# Shaping a nanobody against Rof

The target is Rof, a transcriptional antiterminator from Campylobacterales. Its site centres on a helix that mixes acidic and nonpolar side chains, flanked by strand and loop residues.

Target sequence: MDKKYTPVPCAFYDEFEVAAVKGQICEIVYLENDVEKIIKSKIINLQTKDKEEFVILENNQKIRLDFIQLFNGESPKNKKYC

Starting nanobody: QVQLVESGGGLVQAGGSLRLSCAASGFTISNRPSAWFRRAPGKEREFVAAIASRRGSTFYTDSVKGRFTISRDHAKNTVSLQMNSLRPEDTAVYYCATFHLAAGSYYWGQGTRVTVSA

Here is the predicted structure of the unmutated complex.
Amino acid sequence: MDKKYTPVPCAFYDEFEVAAVKGQICEIVYLENDVEKIIKSKIINLQTKDKEEFVILENNQKIRLDFIQLFNGESPKNKKYC
Amino acid sequence: QVQLVESGGGLVQAGGSLRLSCAASGFTISNRPSAWFRRAPGKEREFVAAIASRRGSTFYTDSVKGRFTISRDHAKNTVSLQMNSLRPEDTAVYYCATFHLAAGSYYWGQGTRVTVSA
């Protein structure tokens, strides 16, 4: 079971960043303990800790970016890297 | 001390152009997302455009797509909004903003007024 952080495409990161700037309510589909979950929330911050990147939601929940499967219906697969 | 100062507003005829500029001091603008918001009389402040930090991806509200271009100049520590094909509906006070990721809050400029006459 590999839990190492895999950096997301920079264009995907940029999407979270601007969503936080806009104060947009986002739909996030993510994996938690290998179970797919869906949440709707604003992103209040982004955090980097120990080379891992997270979004911080309104309830202070942290989601590591590489567990996010869809952001507002969009997959990271179609996003450009740095 | 962090400061954002907008400039370039004014009166312009519909169909015309203006270029807004936002000078940042006390921090490096390229390390953070920057945005333009606007507030028309009697309305709430609304998002206009943003430029993100990693790839410099740009995002626009639908009503300005194809007419407005956000850009930044790392050497001058500024972010700009080129506004073309202006319409009376673009009349507003335009605010430069940057999101402070560590604090989770915005820094705002004072605003610059744009008036588009028919």
């Amino acid at each position: 079971m590999d839990k190492k952080y895999t950096p997301v495409p920079c264009a995907f990161y940029d999407e979270f960043e601007v969503a936080a700037v806009k104060g947009q309510i986002c739909e996030i589909v993510y994996l938690e303990n290998d179970v797919e979950k869906i949440i709707k929330s604003k992103i209040i911050n982004l955090q980097t800790k120990d080379k891992e990147e997270f979004v911080i939601l309104e309830n202070n929940q942290k989601i590591r970016l590489d567990f996010i499967q869809l952001f507002n219906g969009e997959s990271p697969k179609n996003k450009k890297y740095c | 001390q962090v400061q954002l100062v907008e400039s370039g507003g004014g009166l312009v005829q519909a169909g015309g152009s203006l270029r807004l500029s936002c000078a940042a001091s006390g921090f490096t603008i390229s390390n953070r997302p920057s945005a333009w918001f606007r507030r028309a009389p009697g309305k709430e402040r609304e998002f206009v455009a943003a430029i993100a930090s990693r790839r410099g991806s740009t995002f626009y509200t639908d009503s300005v797509k194809g007419r407005f271009t956000i850009s930044r100049d790392h050497a001058k520590n500024t972010v700009s909004l080129q506004m073309n094909s202006l319409r009376p509906e673009d009349t507003a006070v335009y605010y430069c903003a940057t999101f402070h990721l560590a604090a989770g809050s915005y820094y705002w400029g004072q605003g610059t007024r744009v008036t588009v006459s028919a």

All structures and outcomes here are computed predictions, untested in the laboratory. Numbering runs sequentially along each chain, without an antibody scheme. Each trial modifies the nanobody's working design, the best so far, and is judged against it.

## CDR2 and the acidic helix

Problem 1. Binder Ala52 rests against target Asp14, and binder Ser53 hydrogen-bonds to target Glu17 through backbone and side chain. What follows from glutamate in place of Ala52 and histidine in place of Ser53?

Solution. A large predicted loss. No reliable binding arrangement emerges. Glutamate may be repelled by the acidic helix, but neither substitution is isolated.

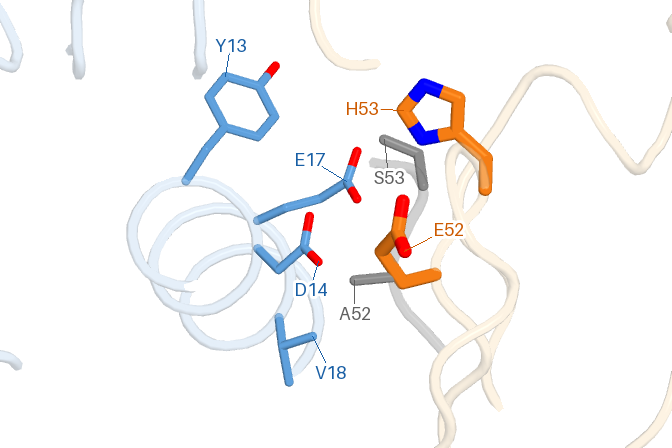
Glutamate in place of Ala52 and histidine in place of Ser53 (old side chains gray, new orange), near target Asp14 and Glu17 (blue). Here and below, any dashes link polar atoms that lie close in one sampled model; some don't hold up in repeat predictions, and the text doesn't count them.

Problem 2. Binder Ser53 and Ser57 hydrogen-bond to target Glu17 and Asp14, respectively. What about histidine in place of each?

Solution. The pair is predicted to be harmful. His53 keeps both bonds, but His57 merely touches Asp14, and binder Arg54 loses its backbone bond there. Poorer bonding around this carboxylate may be responsible.

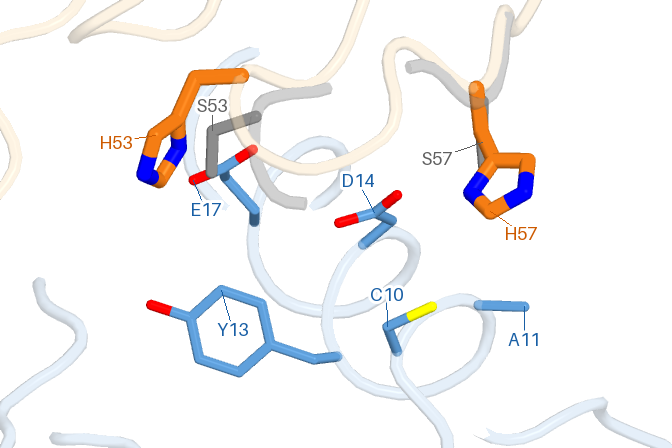
Histidines in place of Ser53 and Ser57, near target Asp14 and Glu17.

Problem 3. Binder Ser53 bonds to target Glu17, while binder Leu101 touches target Leu46 and makes a backbone hydrogen bond with target Asn45. How do lysine in place of Ser53 and alanine in place of Leu101 fare?

Solution. The predicted loss is large. The nanobody cannot be placed confidently, so contacts offer no explanation.

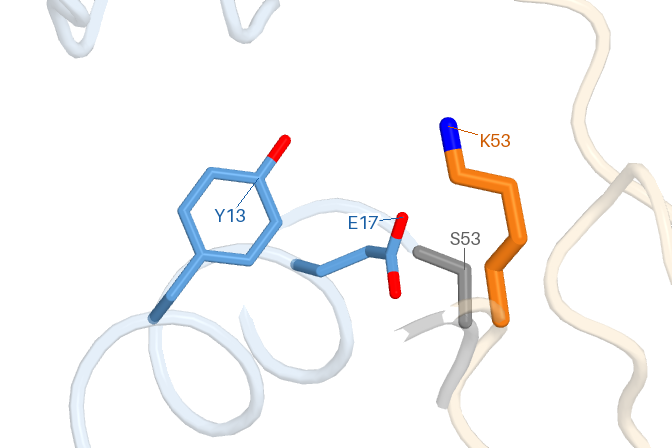
Lysine in place of Ser53, near target Tyr13 and Glu17.

Problem 4. Binder Arg55 touches target Cys10, Ala11 and Lys80 and bonds to Asp14 and Tyr81; binder Leu101 meets target Asn45 and Leu46. What about leucine in place of Arg55 and valine in place of Leu101?

Solution. A predicted gain, and both enter the working design. Leu55 drops the Tyr81 bond, keeps the other contacts and adds target Cys82. Val101 retains only the Asn45 bond. Leucine may suit this largely nonpolar patch better than a positive charge beside Lys80, though either substitution could be responsible.

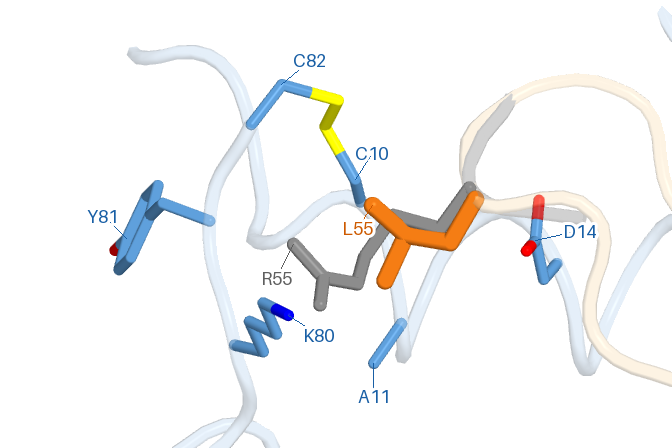
Leucine in place of Arg55, near target Cys10, Ala11, Lys80 and Cys82.

Problem 5. Binder Arg54 lies against target Cys10 and Tyr13 and forms a salt bridge with target Glu53. Like binder Ser57, it also bonds to target Asp14. What happens with asparagine in place of Arg54 and histidine in place of Ser57?

Solution. Together they are predicted to be very harmful. No dependable complex emerges, perhaps because both the bridging charge and the serine hydroxyl are gone.

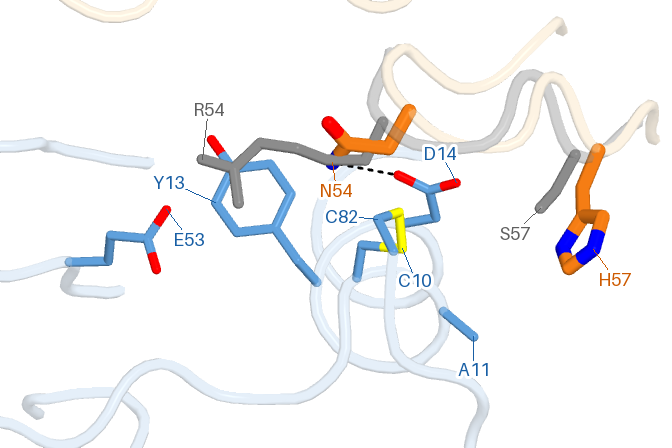
Asparagine in place of Arg54 and histidine in place of Ser57, near target Asp14 and Glu53.

## The helix face and its flanks

Problem 6. Binder Pro33 sits against target Glu17 and Val21. What does histidine in place of Pro33 do?

Solution. It is predicted to be harmless but brings no gain, so proline stays. Histidine touches the same residues, which may explain the tolerance, although some contacts elsewhere disappear.

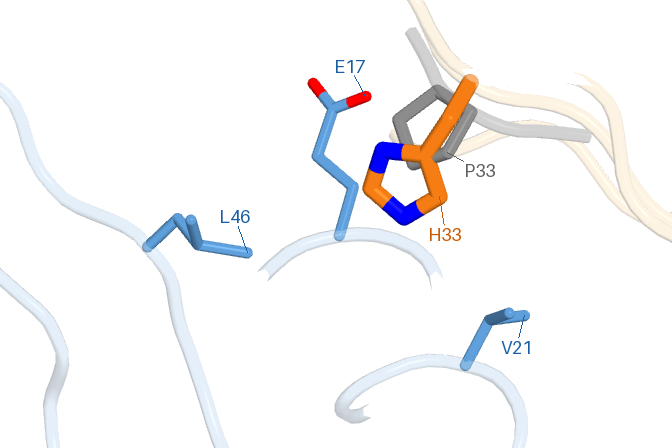
Histidine in place of Pro33, near target Glu17 and Val21.

Problem 7. Binder Arg54 pairs with target Glu53, and binder Gly104 grazes target Ile44 and Asn45. What about isoleucine in place of Arg54 and serine in place of Gly104?

Solution. A large loss is predicted. Ser104 bonds to the Ile44 backbone, but Ile54 touches only target Tyr13, and binder Leu55 loses target Lys80 and Cys82. Losing arginine's network probably outweighs the new bond.

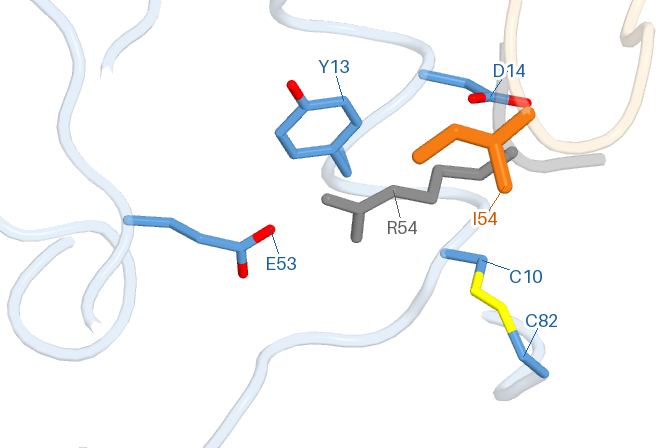
Isoleucine in place of Arg54, near target Tyr13 and Glu53.

Problem 8. Binder Ala52 touches target Asp14, and binder Tyr106 hydrogen-bonds to the target backbone at Ala20 and Val21. How do leucine in place of Ala52 and methionine in place of Tyr106 fare?

Solution. They bring a predicted loss. Leu52 also reaches target Glu17 and Val18, but binder Arg54 and Leu55 lose their backbone bonds to Asp14. Met106, lacking a hydroxyl, only brushes Val21. Either change could contribute.

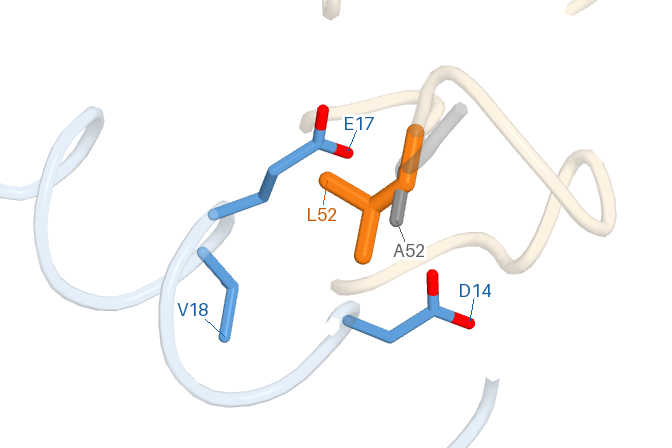
Leucine in place of Ala52, near target Asp14, Glu17 and Val18.

Problem 9. What does leucine in place of Ala52, against target Asp14, do alone?

Solution. The predicted loss is large. Leucine again reaches target Glu17 and Val18, while binder Arg54 loses its Asp14 bond, suggesting that bulk displaces the loop. The contacts do not explain why the preceding pair suffers less.

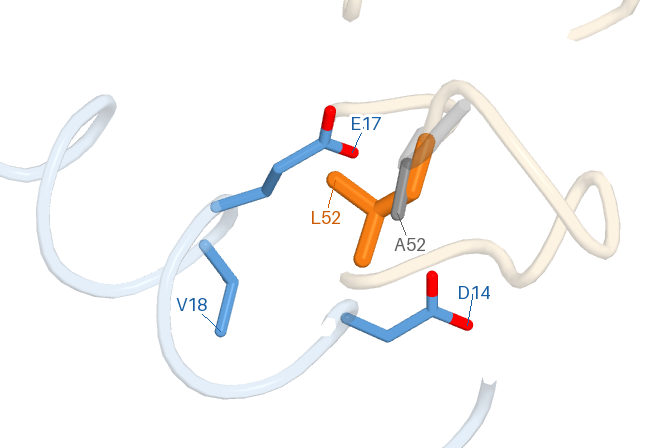
Leucine in place of Ala52, beside target Asp14, Glu17 and Val18.

Problem 10. Binder Ser53 holds target Glu17 through backbone and hydroxyl. What about lysine in place of Ser53 by itself?

Solution. It is predicted to be harmful. Only the backbone bond survives. A short, well-placed hydroxyl apparently serves this carboxylate better than a long, positively charged chain.

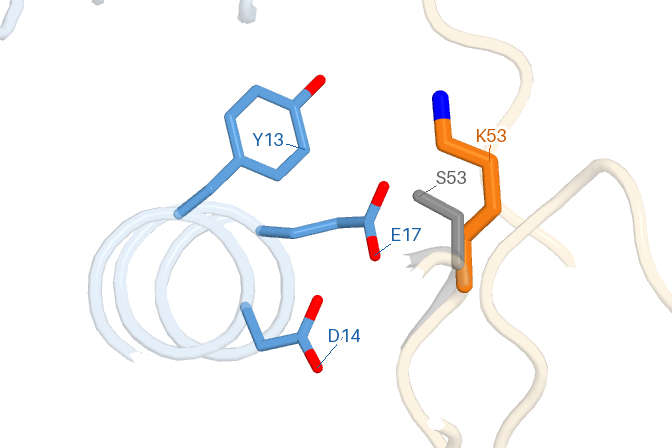
Lysine in place of Ser53, near target Asp14 and Glu17.

Problem 11. Binder Arg54 contacts target Cys10, Tyr13, Asp14 and Glu53. What follows from tyrosine in place of Arg54?

Solution. A large predicted loss. Tyrosine keeps those partners, but a neutral hydrogen bond replaces the Glu53 salt bridge, suggesting that positive charge matters here.

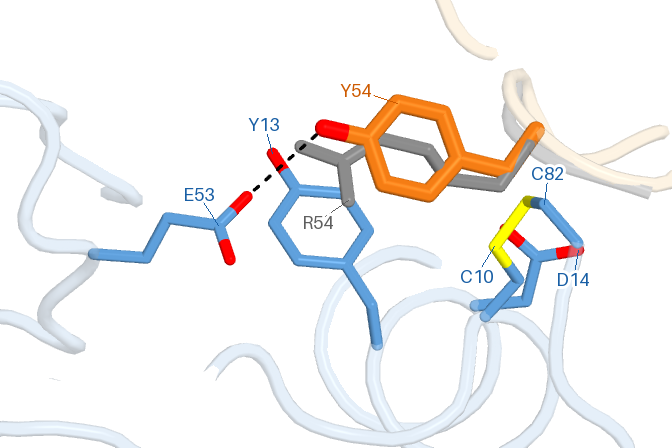
Tyrosine in place of Arg54, near target Cys10, Tyr13 and Glu53.

## The strand and the helix end

Problem 12. Binder Ala102 has no lasting contact with the target. What does glycine in place of Ala102 do?

Solution. It is predicted to be helpful and joins the working design. The backbone bond to target Asn45 shifts from binder Val101 to Gly102. Glycine's flexibility may let CDR3 settle more comfortably beside the strand.

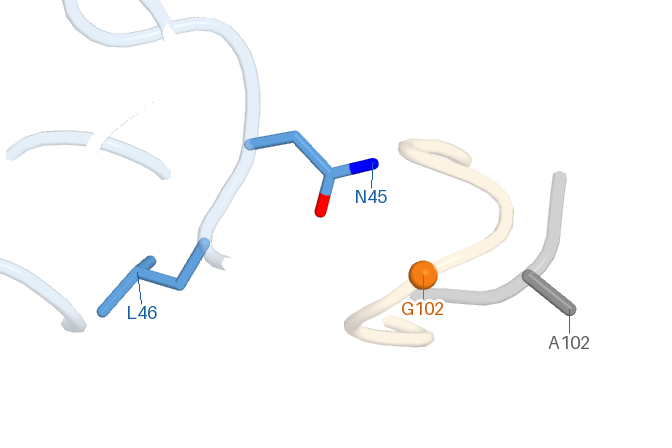
Glycine in place of Ala102, near target Asn45 and Leu46.

Problem 13. Binder Pro33 touches target Glu17 and Val21, and binder Ser53 bonds to that same glutamate. What about arginine in place of Pro33 and aspartate in place of Ser53?

Solution. The pair is predicted to be very harmful, leaving no trustworthy arrangement to inspect. Repulsion between aspartate and Glu17 is plausible, but arginine may also contribute.

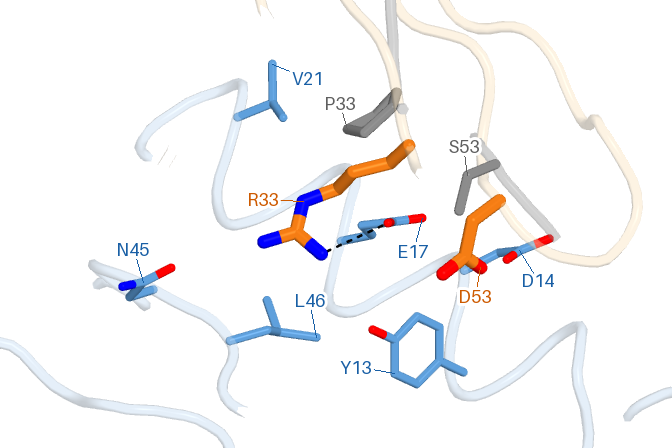
Arginine in place of Pro33 and aspartate in place of Ser53, near target Glu17 and Val21.

Problem 14. Binder Phe59 lies on target Glu15 and Val18, and binder Phe99 on target Ala20 and Val21. How do serine in place of Phe59 and isoleucine in place of Phe99 fare?

Solution. They give a predicted gain, and both are kept. Ser59 hydrogen-bonds to target Lys22, while Ile99 keeps the old packing and adds target Asn45. Binder Ala35, Gly56 and Tyr106 gain contacts with target Val21, Asp14 and Gly23, respectively, as some other packing disappears. The smaller side chains may jointly let the nanobody reseat.

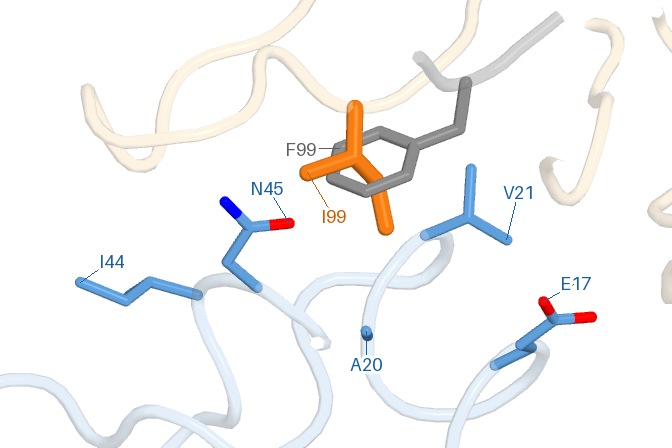
Isoleucine in place of Phe99, near target Ala20, Val21 and Asn45.

## CDR2 along the helix

Problem 15. Binder Ala50 now only grazes target Val21, as binder His100 does target Asn45. What about leucine in place of Ala50 and glutamine in place of His100?

Solution. A loss is predicted. Leu50 meets target Val18, Val21 and Lys22, and Gln100 remains marginal. Binder Gly56 and Ser57 lose backbone bonds to target Asp14, which may cost more than the added packing returns.

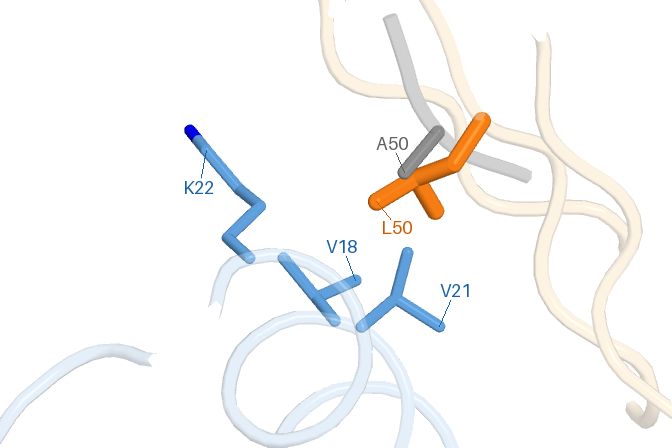
Leucine in place of Ala50, near target Val18, Val21 and Lys22.

Problem 16. Binder Ser53 still offers its hydroxyl to target Glu17. What happens with alanine in place of Ser53?

Solution. It is predicted to be harmful. The backbone bond remains and the side-chain bond vanishes. Since alanine adds no bulk, the hydroxyl itself likely matters.

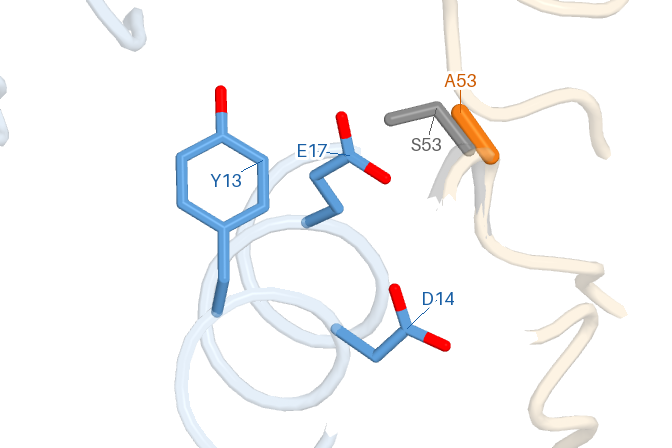
Alanine in place of Ser53, near target Tyr13, Asp14 and Glu17.

Problem 17. Binder Ala52 still touches target Asp14. How does leucine in place of Ala52 fare in the updated working design?

Solution. Again the predicted loss is large. Leucine adds contacts with target Glu17 and Val18, while binder Arg54 loses its backbone bond to Asp14. Crowding remains the likely cause.

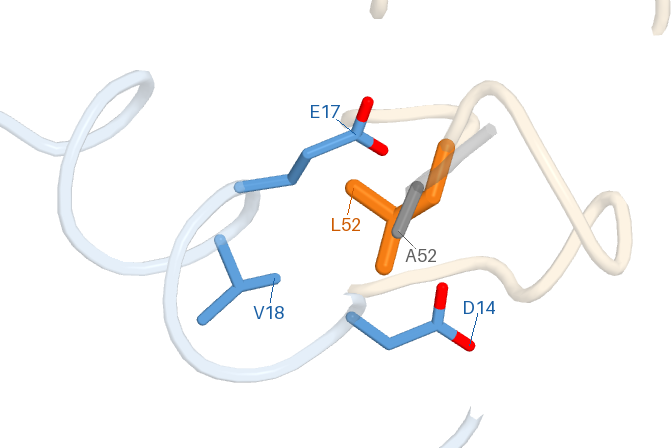
Leucine in place of Ala52, with target Asp14, Glu17 and Val18.

## The whole interface

The best design carries leucine in place of Arg55, serine in place of Phe59, isoleucine in place of Phe99, valine in place of Leu101 and glycine in place of Ala102. It shows a large predicted gain over the start, with a confidently modelled interface.

Final nanobody: QVQLVESGGGLVQAGGSLRLSCAASGFTISNRPSAWFRRAPGKEREFVAAIASRLGSTSYTDSVKGRFTISRDHAKNTVSLQMNSLRPEDTAVYYCATIHVGAGSYYWGQGTRVTVSA

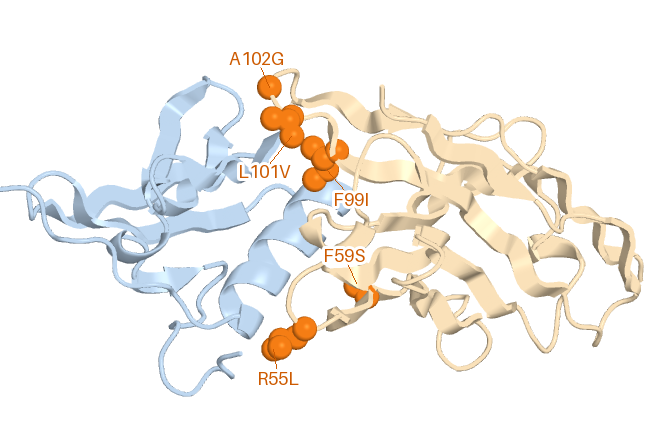
The final complex, with the target pale blue, the binder pale orange and side chains that differ from the start as orange spheres.

The predictions favor a CDR2 that hydrogen-bonds closely to target Asp14 and Glu17, with a small alanine at binder position 52 and serines at 53 and 57. They also favor arginine at 54, bridging to target Glu53.

Around this core, they favor nonpolar leucine at binder position 55, small polar serine at 59 and isoleucine at 99, although each arrives in a paired substitution. Flexible glycine suits position 102, and binder Tyr106 supplies bonds to the target backbone at the helix end.

They disfavor bulk at 52, losing the hydroxyl at 53 and removing the charge at 54. On this target, extra packing that costs hydrogen bonds to Asp14 is predicted to be a poor trade.